Substitutions in a minibinder against a CheW domain protein

The target, a CheW domain protein from Pleurocapsales (possibly one domain of it), had this sequence: MLAKAIATDNLTTISAGTLKLLVFEMGKLTLALPVEQVKKVIRYQPTYGSGLSHVSISHLGDEEITIVDLHQKLFKTSQLNESESQGYFVITKAFSGKGIAGEPLGIIVMKTPILLEVSLAQIRVLPNSYRHADTLEIASHVAIVPQESESNLTIFILDIDRLV

The starting minibinder, 70 residues long, had this sequence: SEEDDELTKEEREEMVEVIIRLINKYFDNFNEDGSVPISSLSEEDQEFLRLLESPGSPGFRRRFLRLVSR

Backbone model:
Amino acid sequence: MLAKAIATDNLTTISAGTLKLLVFEMGKLTLALPVEQVKKVIRYQPTYGSGLSHVSISHLGDEEITIVDLHQKLFKTSQLNESESQGYFVITKAFSGKGIAGEPLGIIVMKTPILLEVSLAQIRVLPNSYRHADTLEIASHVAIVPQESESNLTIFILDIDRLV
Amino acid sequence: SEEDDELTKEEREEMVEVIIRLINKYFDNFNEDGSVPISSLSEEDQEFLRLLESPGSPGFRRRFLRLVSR
């Protein structure tokens, strides 16, 4: 229980009352990572793998980076086959000593991510019953952002340890 | 029969939309520890959440489709 709430306590970018998120679309879902967990966003690069899973490898300079096709993982189809654009990689930081394997990940996104600052009052731990639905096991928290002319924007904050 | 157990892309999207609607409907009632006061939900919404807790169960797809088509 405390570990699920600690995601906001472990982030050095959390100031009193707000969290900065990198937000991106994934089909009908809106997903996010705390900005502190993001190393950089780059244009899509060639990937190499079996094609039998949602995981591949990209050579970025001298490094091999694991690349995750989340749309394939969540919806069993890849958006790369349906789009003329190649998209982007959202590259995470390596976290040593914090329970993460210490290696960066690349997440395929089809449109440019945006930055949003969200009130902590609008963030909740995602209840386990909702996470057990096959599609949302990858998220730890949910945020709701009011929109003036539309329904609320519901943002699922990712758990990096569950993306692969 | 195994074909009937797998949701299509469109069915997964519909499931996501229902989950988002439930989250928005009950957001103010979410406990800080990630628990949900189930008794505060309507009977229909409780039934849906109970189904979500058994995603690999036999007949899951058929029961899901029945609930969303109501």
């Amino acid at each position: 229980m405390l570990a699920k709430a600690i995601a906001t306590d472990n982030l050095t970018t959390i100031s009193a009352g707000t969290l900065k998120l990198l937000v991106f679309e994934m089909g009908k879902l809106t997903l996010a990572l705390p900005v502190e967990q993001v190393k950089k966003v780059i244009r899509y690069q060639p990937t190499y793998g079996s094609g039998l899973s949602h995981v591949s490898i990209s050579h970025l300079g001298d490094e091999e980076i694991t690349i995750v096709d989340l749309h394939q993982k969540l919806f069993k189809t890849s958006q790369l086959n349906e789009s003329e654009s190649q998209g982007y990689f959202v590259i995470t930081k390596a976290f040593s000593g914090k329970g993460i394997a210490g290696e960066p990940l690349g997440i395929i996104v089809m449109k440019t991510p945006i930055l949003l600052e969200v009130s902590l009052a609008q963030i909740r731990v995602l209840p386990n019953s909702y996470r057990h639905a096959d599609t949302l096991e990858i998220a730890s928290h949910v945020a709701i952002v009011p929109q003036e002319s539309e329904s609320n924007l519901t943002i699922f904050i990712l758990d990096i340890d569950r993306l692969v | 029969s195994e074909e009937d157990d797998e949701l299509t892309k469109e069915e997964r999207e519909e499931m996501v939309e229902v989950i988002i609607r439930l989250i928005n409907k009950y957001f103010d009632n979410f406990n800080e520890d990630g628990s949900v006061p189930i008794s505060s939900l309507s009977e229909e919404d409780q039934e849906f959440l109970r189904l979500l807790e058994s995603p690999g169960s036999p007949g899951f797809r058929r029961r899901f489709l029945r609930l969303v088509s109501r």

The binder's first helix lay across a largely hydrophobic site. Near one end, binder R12, E13 and V16 met target F75. In the middle, binder I19, I20 and I23 covered target Y130, L136, V142, T154 and F156. Farther along, binder F27 and the following loop reached target R124, P127 and I144, while the second helix bordered target S129 and Y130. Below, residues numbered above 70 belong to the target, as does K28; all others are the binder's.

Structures and outcomes alike were computed rather than measured, with each effect judged by comparing predicted interfaces.

The first design combined K9R and F27V. K9 had only grazed the target around F75, whereas F27 had rested on Q122, R124 and I144. Predicted binding was essentially unchanged, and the starting design was retained. R9 packed against target H71 and formed a salt bridge with E82, while the smaller V27 lost Q122. A gain and a loss may have cancelled.

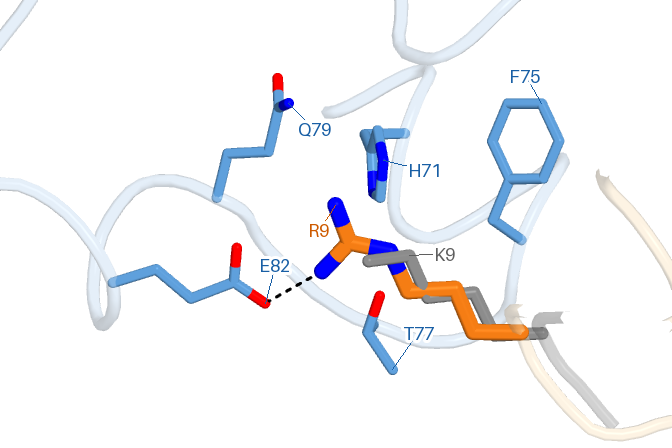
K9R is shown near target H71, F75 and E82, with the old side chain gray, the new one orange and target residues blue. Throughout, dashed lines are the polar contacts of just the one model drawn; the text counts only contacts that most of the models share.

The next design carried K9R, I19L, I23K and F27M. Of the newly altered residues, I19 had touched target Y130 and L136, and I23 had touched Y130, V142 and F156. Predicted binding was greatly reduced. The binder could not be placed reliably, so its new contacts were unknown, but a lysine charge among hydrophobic residues was a plausible cause.

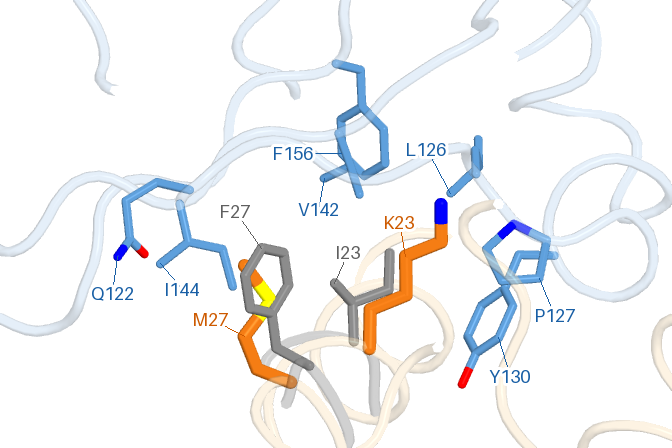
I23K and F27M are overlaid on the earlier design's pose, near target Y130, V142, I144 and F156.

I20H and F30V replaced an isoleucine lying on target T154 and F156 and a loop phenylalanine lying on R124, P127 and Y130. The pair was predicted to be severely damaging. Again no dependable arrangement emerged. Either the more polar histidine or the smaller valine could have weakened hydrophobic packing.

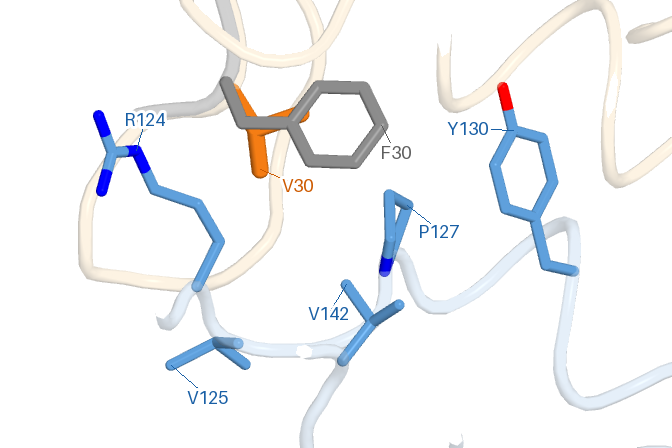
F30V is shown with target R124, P127 and Y130.

K9S, E13V, F27W and F30I altered both ends of the interface. K9 and E13 had sat by target F75, with E13 also against K28, and both phenylalanines had touched R124. Predicted binding was improved, and this became the best design so far, with all four substitutions carried forward. S9 hydrogen-bonded to the F75 backbone, and V13 kept the glutamate's partners. W27 added target V142 and A143 to its contacts, while I30 gave up Y130, which binder L52 now touched. The broader ring and the new hydrogen bond may both have helped, although neither was tested alone.

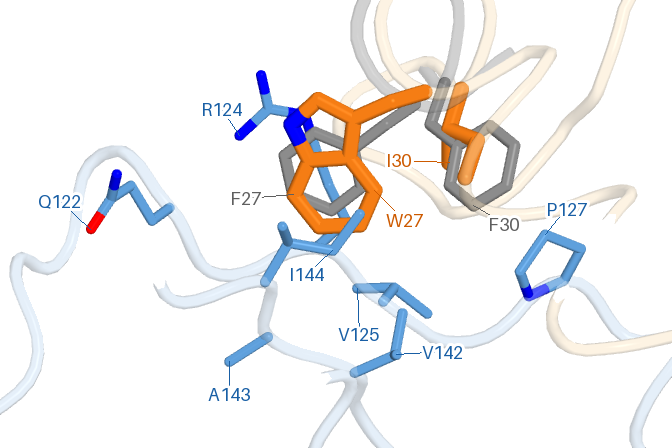
F27W and F30I are shown with target R124, P127, V142, A143 and I144.

In the first helix, R12Q and M15D replaced residues that had contacted target F75, K76 and D134 (R12) and A133 (M15). Together they were predicted to destabilize the complex strongly. Q12 kept only glancing contacts and lost the salt bridge to D134, and D15 found no lasting partner. Lost packing probably contributed, as may a more negative surface near the acidic D134.

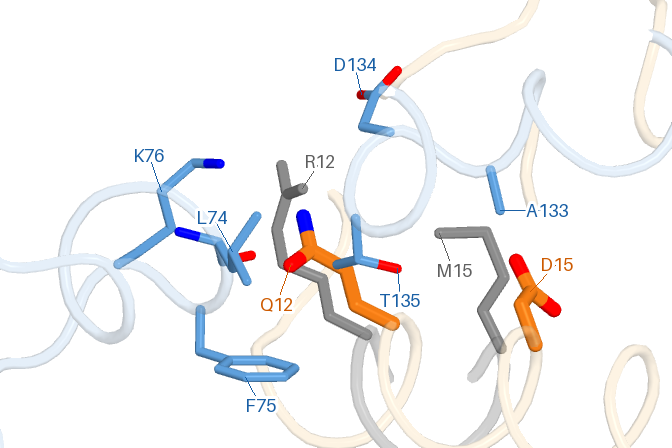
R12Q and M15D are shown with target F75, K76, A133 and D134.

Another design paired I23W with L49M. I23 had sat among target Y130, V142 and F156, and L49 against S129 and Y130. Predicted binding was sharply reduced. W23 reached R124, L126 and I144 but left F156, and M49 kept only Y130. Binder I20, L22 and W27 each lost a contact, suggesting that the bulky ring displaced its neighbours.

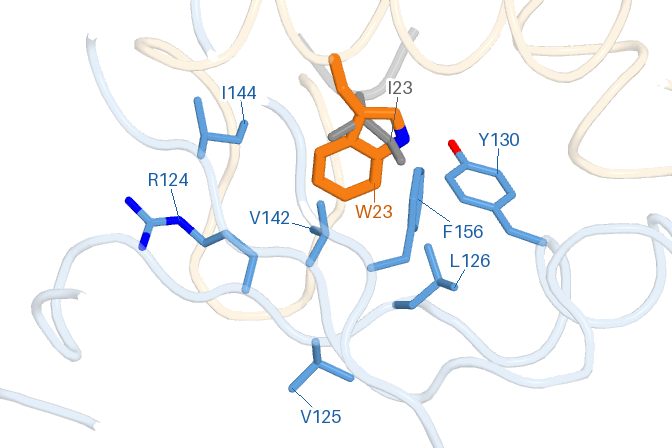
I23W is shown with target L126, Y130, V142 and F156.

F48W and L49T lay in the second helix, where F48 had made no consistent target contact and L49 had leaned on S129 and Y130. The pair was predicted to be advantageous, and both were carried forward in the best design so far. W48 also stayed off the target, and T49 merely brushed the leucine's partners. The contacts did not explain the gain.

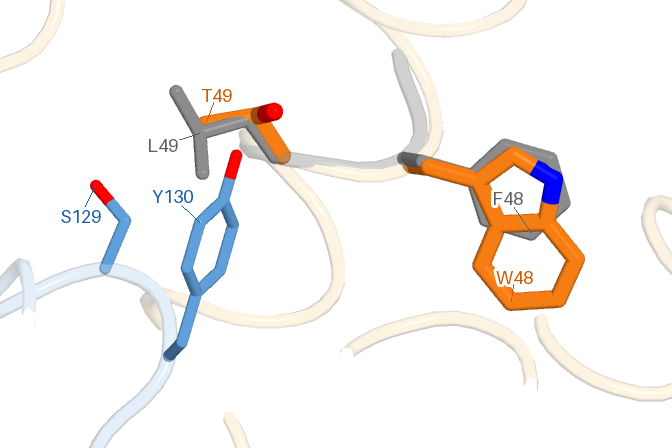
L49T and F48W are shown with target S129 and Y130.

Next came L22M and P55E, at residues that had touched target Y130 and H132, respectively. They were predicted to be tolerated, without a clear gain, and were not kept. M22 stayed on Y130, while E55 moved to A133 and hydrogen-bonded to its backbone. These appeared to be roughly even exchanges.

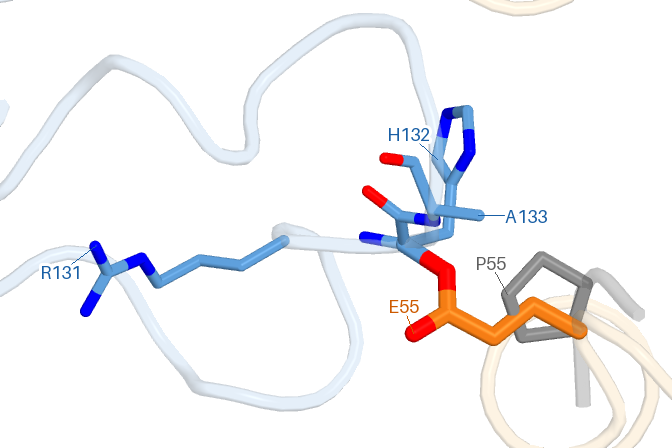
P55E is shown with target R131, H132 and A133.

W27D and L52W changed the tryptophan spanning target Q122, R124 and V142 through I144, and the leucine beside Y130. The design was predicted to destabilize the complex greatly. D27 formed a salt bridge with R124 but otherwise kept only I144, while W52 spread over S129, Y130 and A133. The new charge pair apparently could not replace broad aromatic packing, though W52 may have shared the blame.

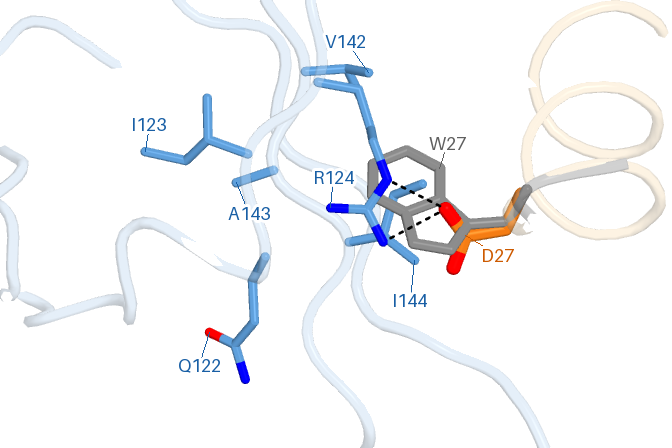
W27D is shown with target Q122, R124, V142 and I144.

S9T, V13G, I30K and V36F were made together. S9 had bonded to the target F75 backbone, V13 had touched K28 and F75, I30 had touched R124 and P127, and V36 had touched P127. Predicted binding was reduced. T9 kept its bond and added one to T77, and F36 gained Y130. However, G13 nearly lost its partners, and K30 put a positive charge beside R124. Lost packing, repulsion and glycine's poor helix propensity could have outweighed the additions.

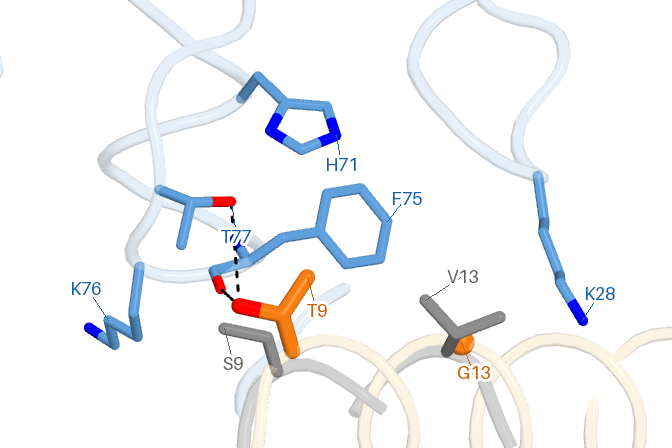
S9T and V13G are shown with target K28, F75 and T77.

M15N and I20F replaced a methionine that by now only skimmed target T135 and the isoleucine on T154 and F156. This combination was predicted to be damaging. N15 made only faint contacts, and F20 kept T154 but lost F156. Shape, as well as hydrophobicity, may have mattered at position 20.

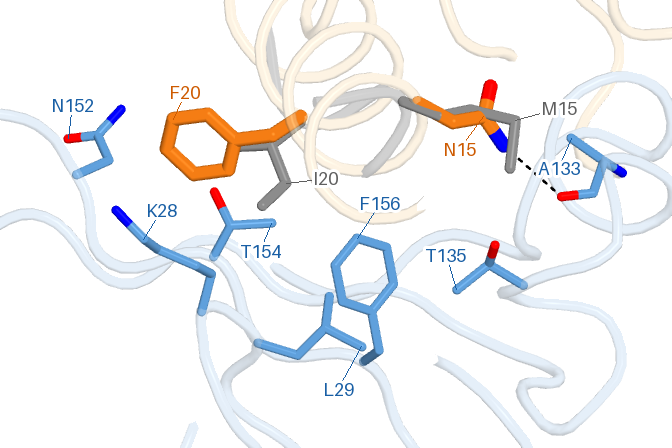
I20F and M15N are shown with target A133, T135, T154 and F156.

The following design contained E17Q, I19V, D33E and G34A. I19 had packed against target Y130 and L136, whereas E17 had lightly touched K28, and D33 and G34 the region around V125. The set was predicted to destabilize the complex. Q17 and V19 kept the same partners, E33 left the target, and A34 settled on V125. Elsewhere, binder V36 lost P127 and E53 lost a hydrogen bond to S129, so small shifts may have added up.

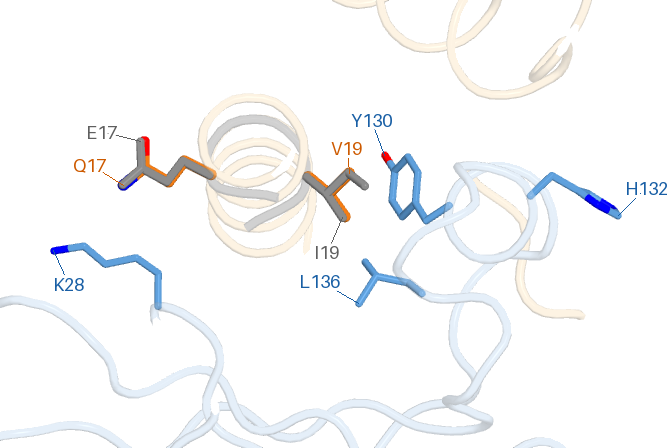
I19V and E17Q are shown with target K28, Y130 and L136.

R12Y and I30T altered residues resting on target F75 and K76 and on R124 and P127, respectively. The result was reduced predicted binding. Y12 kept the packing and removed a positive charge beside K76. T30 gained a backbone hydrogen bond with R124, but both it and V36 lost P127. Loosening the loop from that proline was one possible cost.

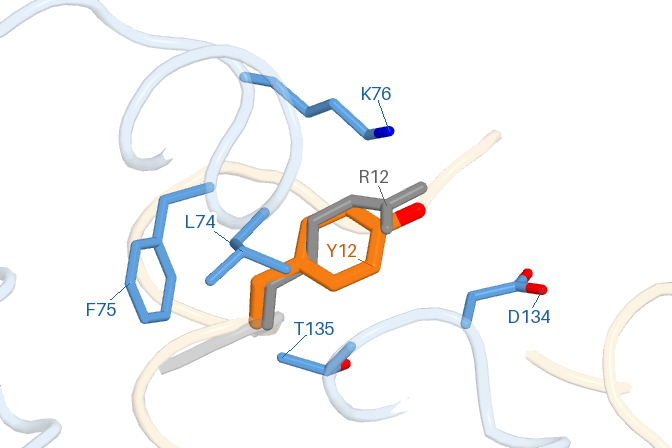
R12Y is shown with target F75, K76 and D134.

I19L, I20N, D33A and E53D changed two central isoleucines, on target Y130 and L136 and on T154 and F156, along with residues by V125 and S129. Predicted binding was again reduced. L19 added A133, binder A33 remained peripheral, and D53 hydrogen-bonded to H132 instead of S129. The polar N20 scarcely reached T154 and F156, making it the likeliest liability.

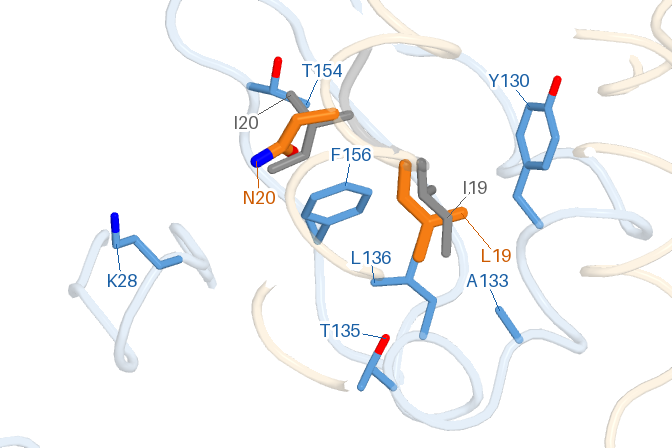
I19L and I20N are shown with target Y130, L136, T154 and F156.

G34F and T49V affected residues in light contact with the target, G34 around P127 and T49 at S129 and Y130. The substitutions were predicted to be damaging. Neither new side chain packed firmly, and the contacts offered little explanation. The loop may have needed glycine's backbone freedom.

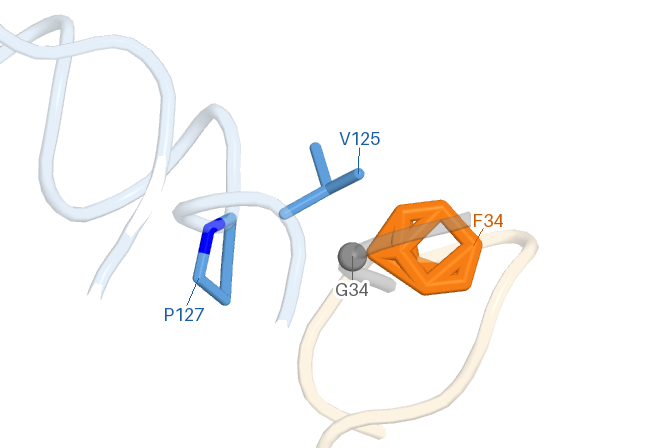
G34F is shown with target V125 and P127.

S9M, I20Q, G34I and V36E replaced the serine bonded to target F75, the isoleucine on T154 and F156, and two loop residues near P127. Predicted binding was greatly reduced. M9 touched T77 but lost the hydrogen bond, and I34 and E36 had no stable hold on the target. Q20 retained its partners, though with a polar amide beside F156. Several losses probably combined.

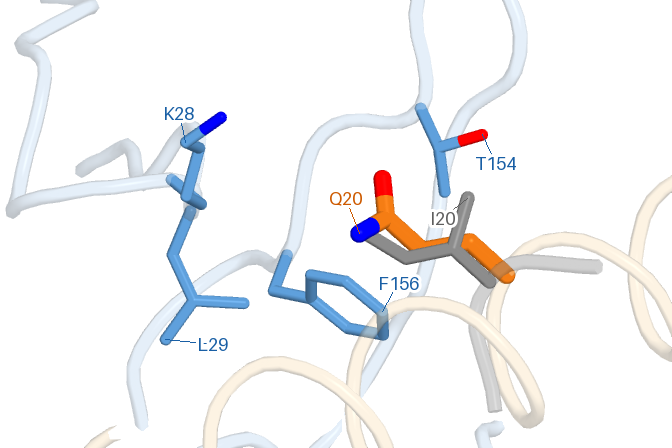
I20Q is shown with target K28, T154 and F156.

R12G, V13I, I23V and N24Q all lay in the first helix. R12 and V13 had flanked target F75, I23 had met Y130, V142 and F156, and N24 had hydrogen-bonded to T154. The design was predicted to destabilize the complex severely. I13 kept its contacts and Q24 added a bond to the N152 backbone, but G12 hardly reached F75 and V23 lost F156. The two shortened side chains were the likeliest causes.

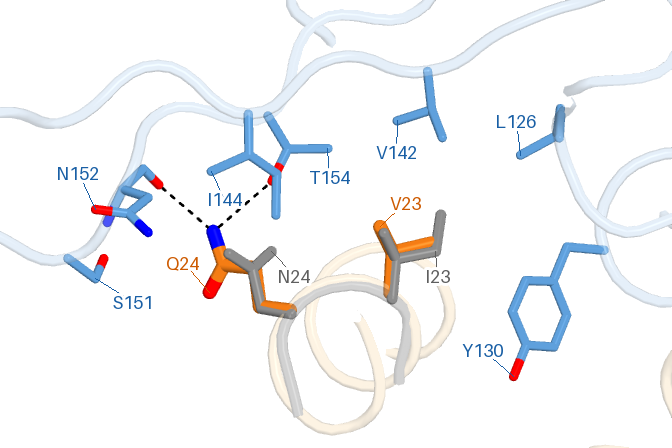
I23V and N24Q are shown with target Y130, V142, N152 and T154.

The best design overall carried K9S, E13V, F27W, F30I, F48W and L49T, and had improved predicted binding over the start with a confidently modelled interface. Its sequence was: SEEDDELTSEERVEMVEVIIRLINKYWDNINEDGSVPISSLSEEDQEWTRLLESPGSPGFRRRFLRLVSR

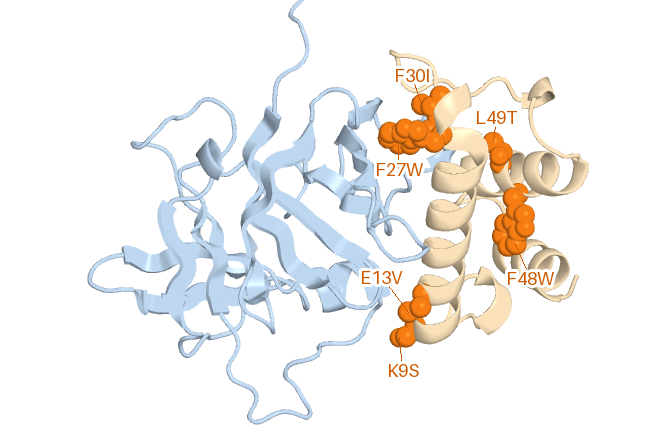
The whole final complex is shown with the target pale blue, the binder pale orange and the side chains that differ from the start as orange spheres.

Because substitutions always came in groups, the preferences at single positions remained inferences. The predictions favored an aliphatic stripe of binder V16, I19, I20 and I23 across target F75, Y130, L136, V142 and F156, with isoleucine retained at 20 and 23. At one end they favored a small hydrogen-bonding residue at 9, a long arginine at 12 and valine at 13. At the other they favored a broad aromatic at 27 over target R124 and V142 through I144, with hydrophobic residues at 30 and 36 on P127 and glycine at 34. W48 and T49 were favored together for reasons the contacts did not reveal. The predictions disfavored designs with polar or oversized residues at 20 and 23, glycine at 12 or 13, or charges at 15, 27, 30 or 36, even when those designs gained hydrogen bonds or salt bridges.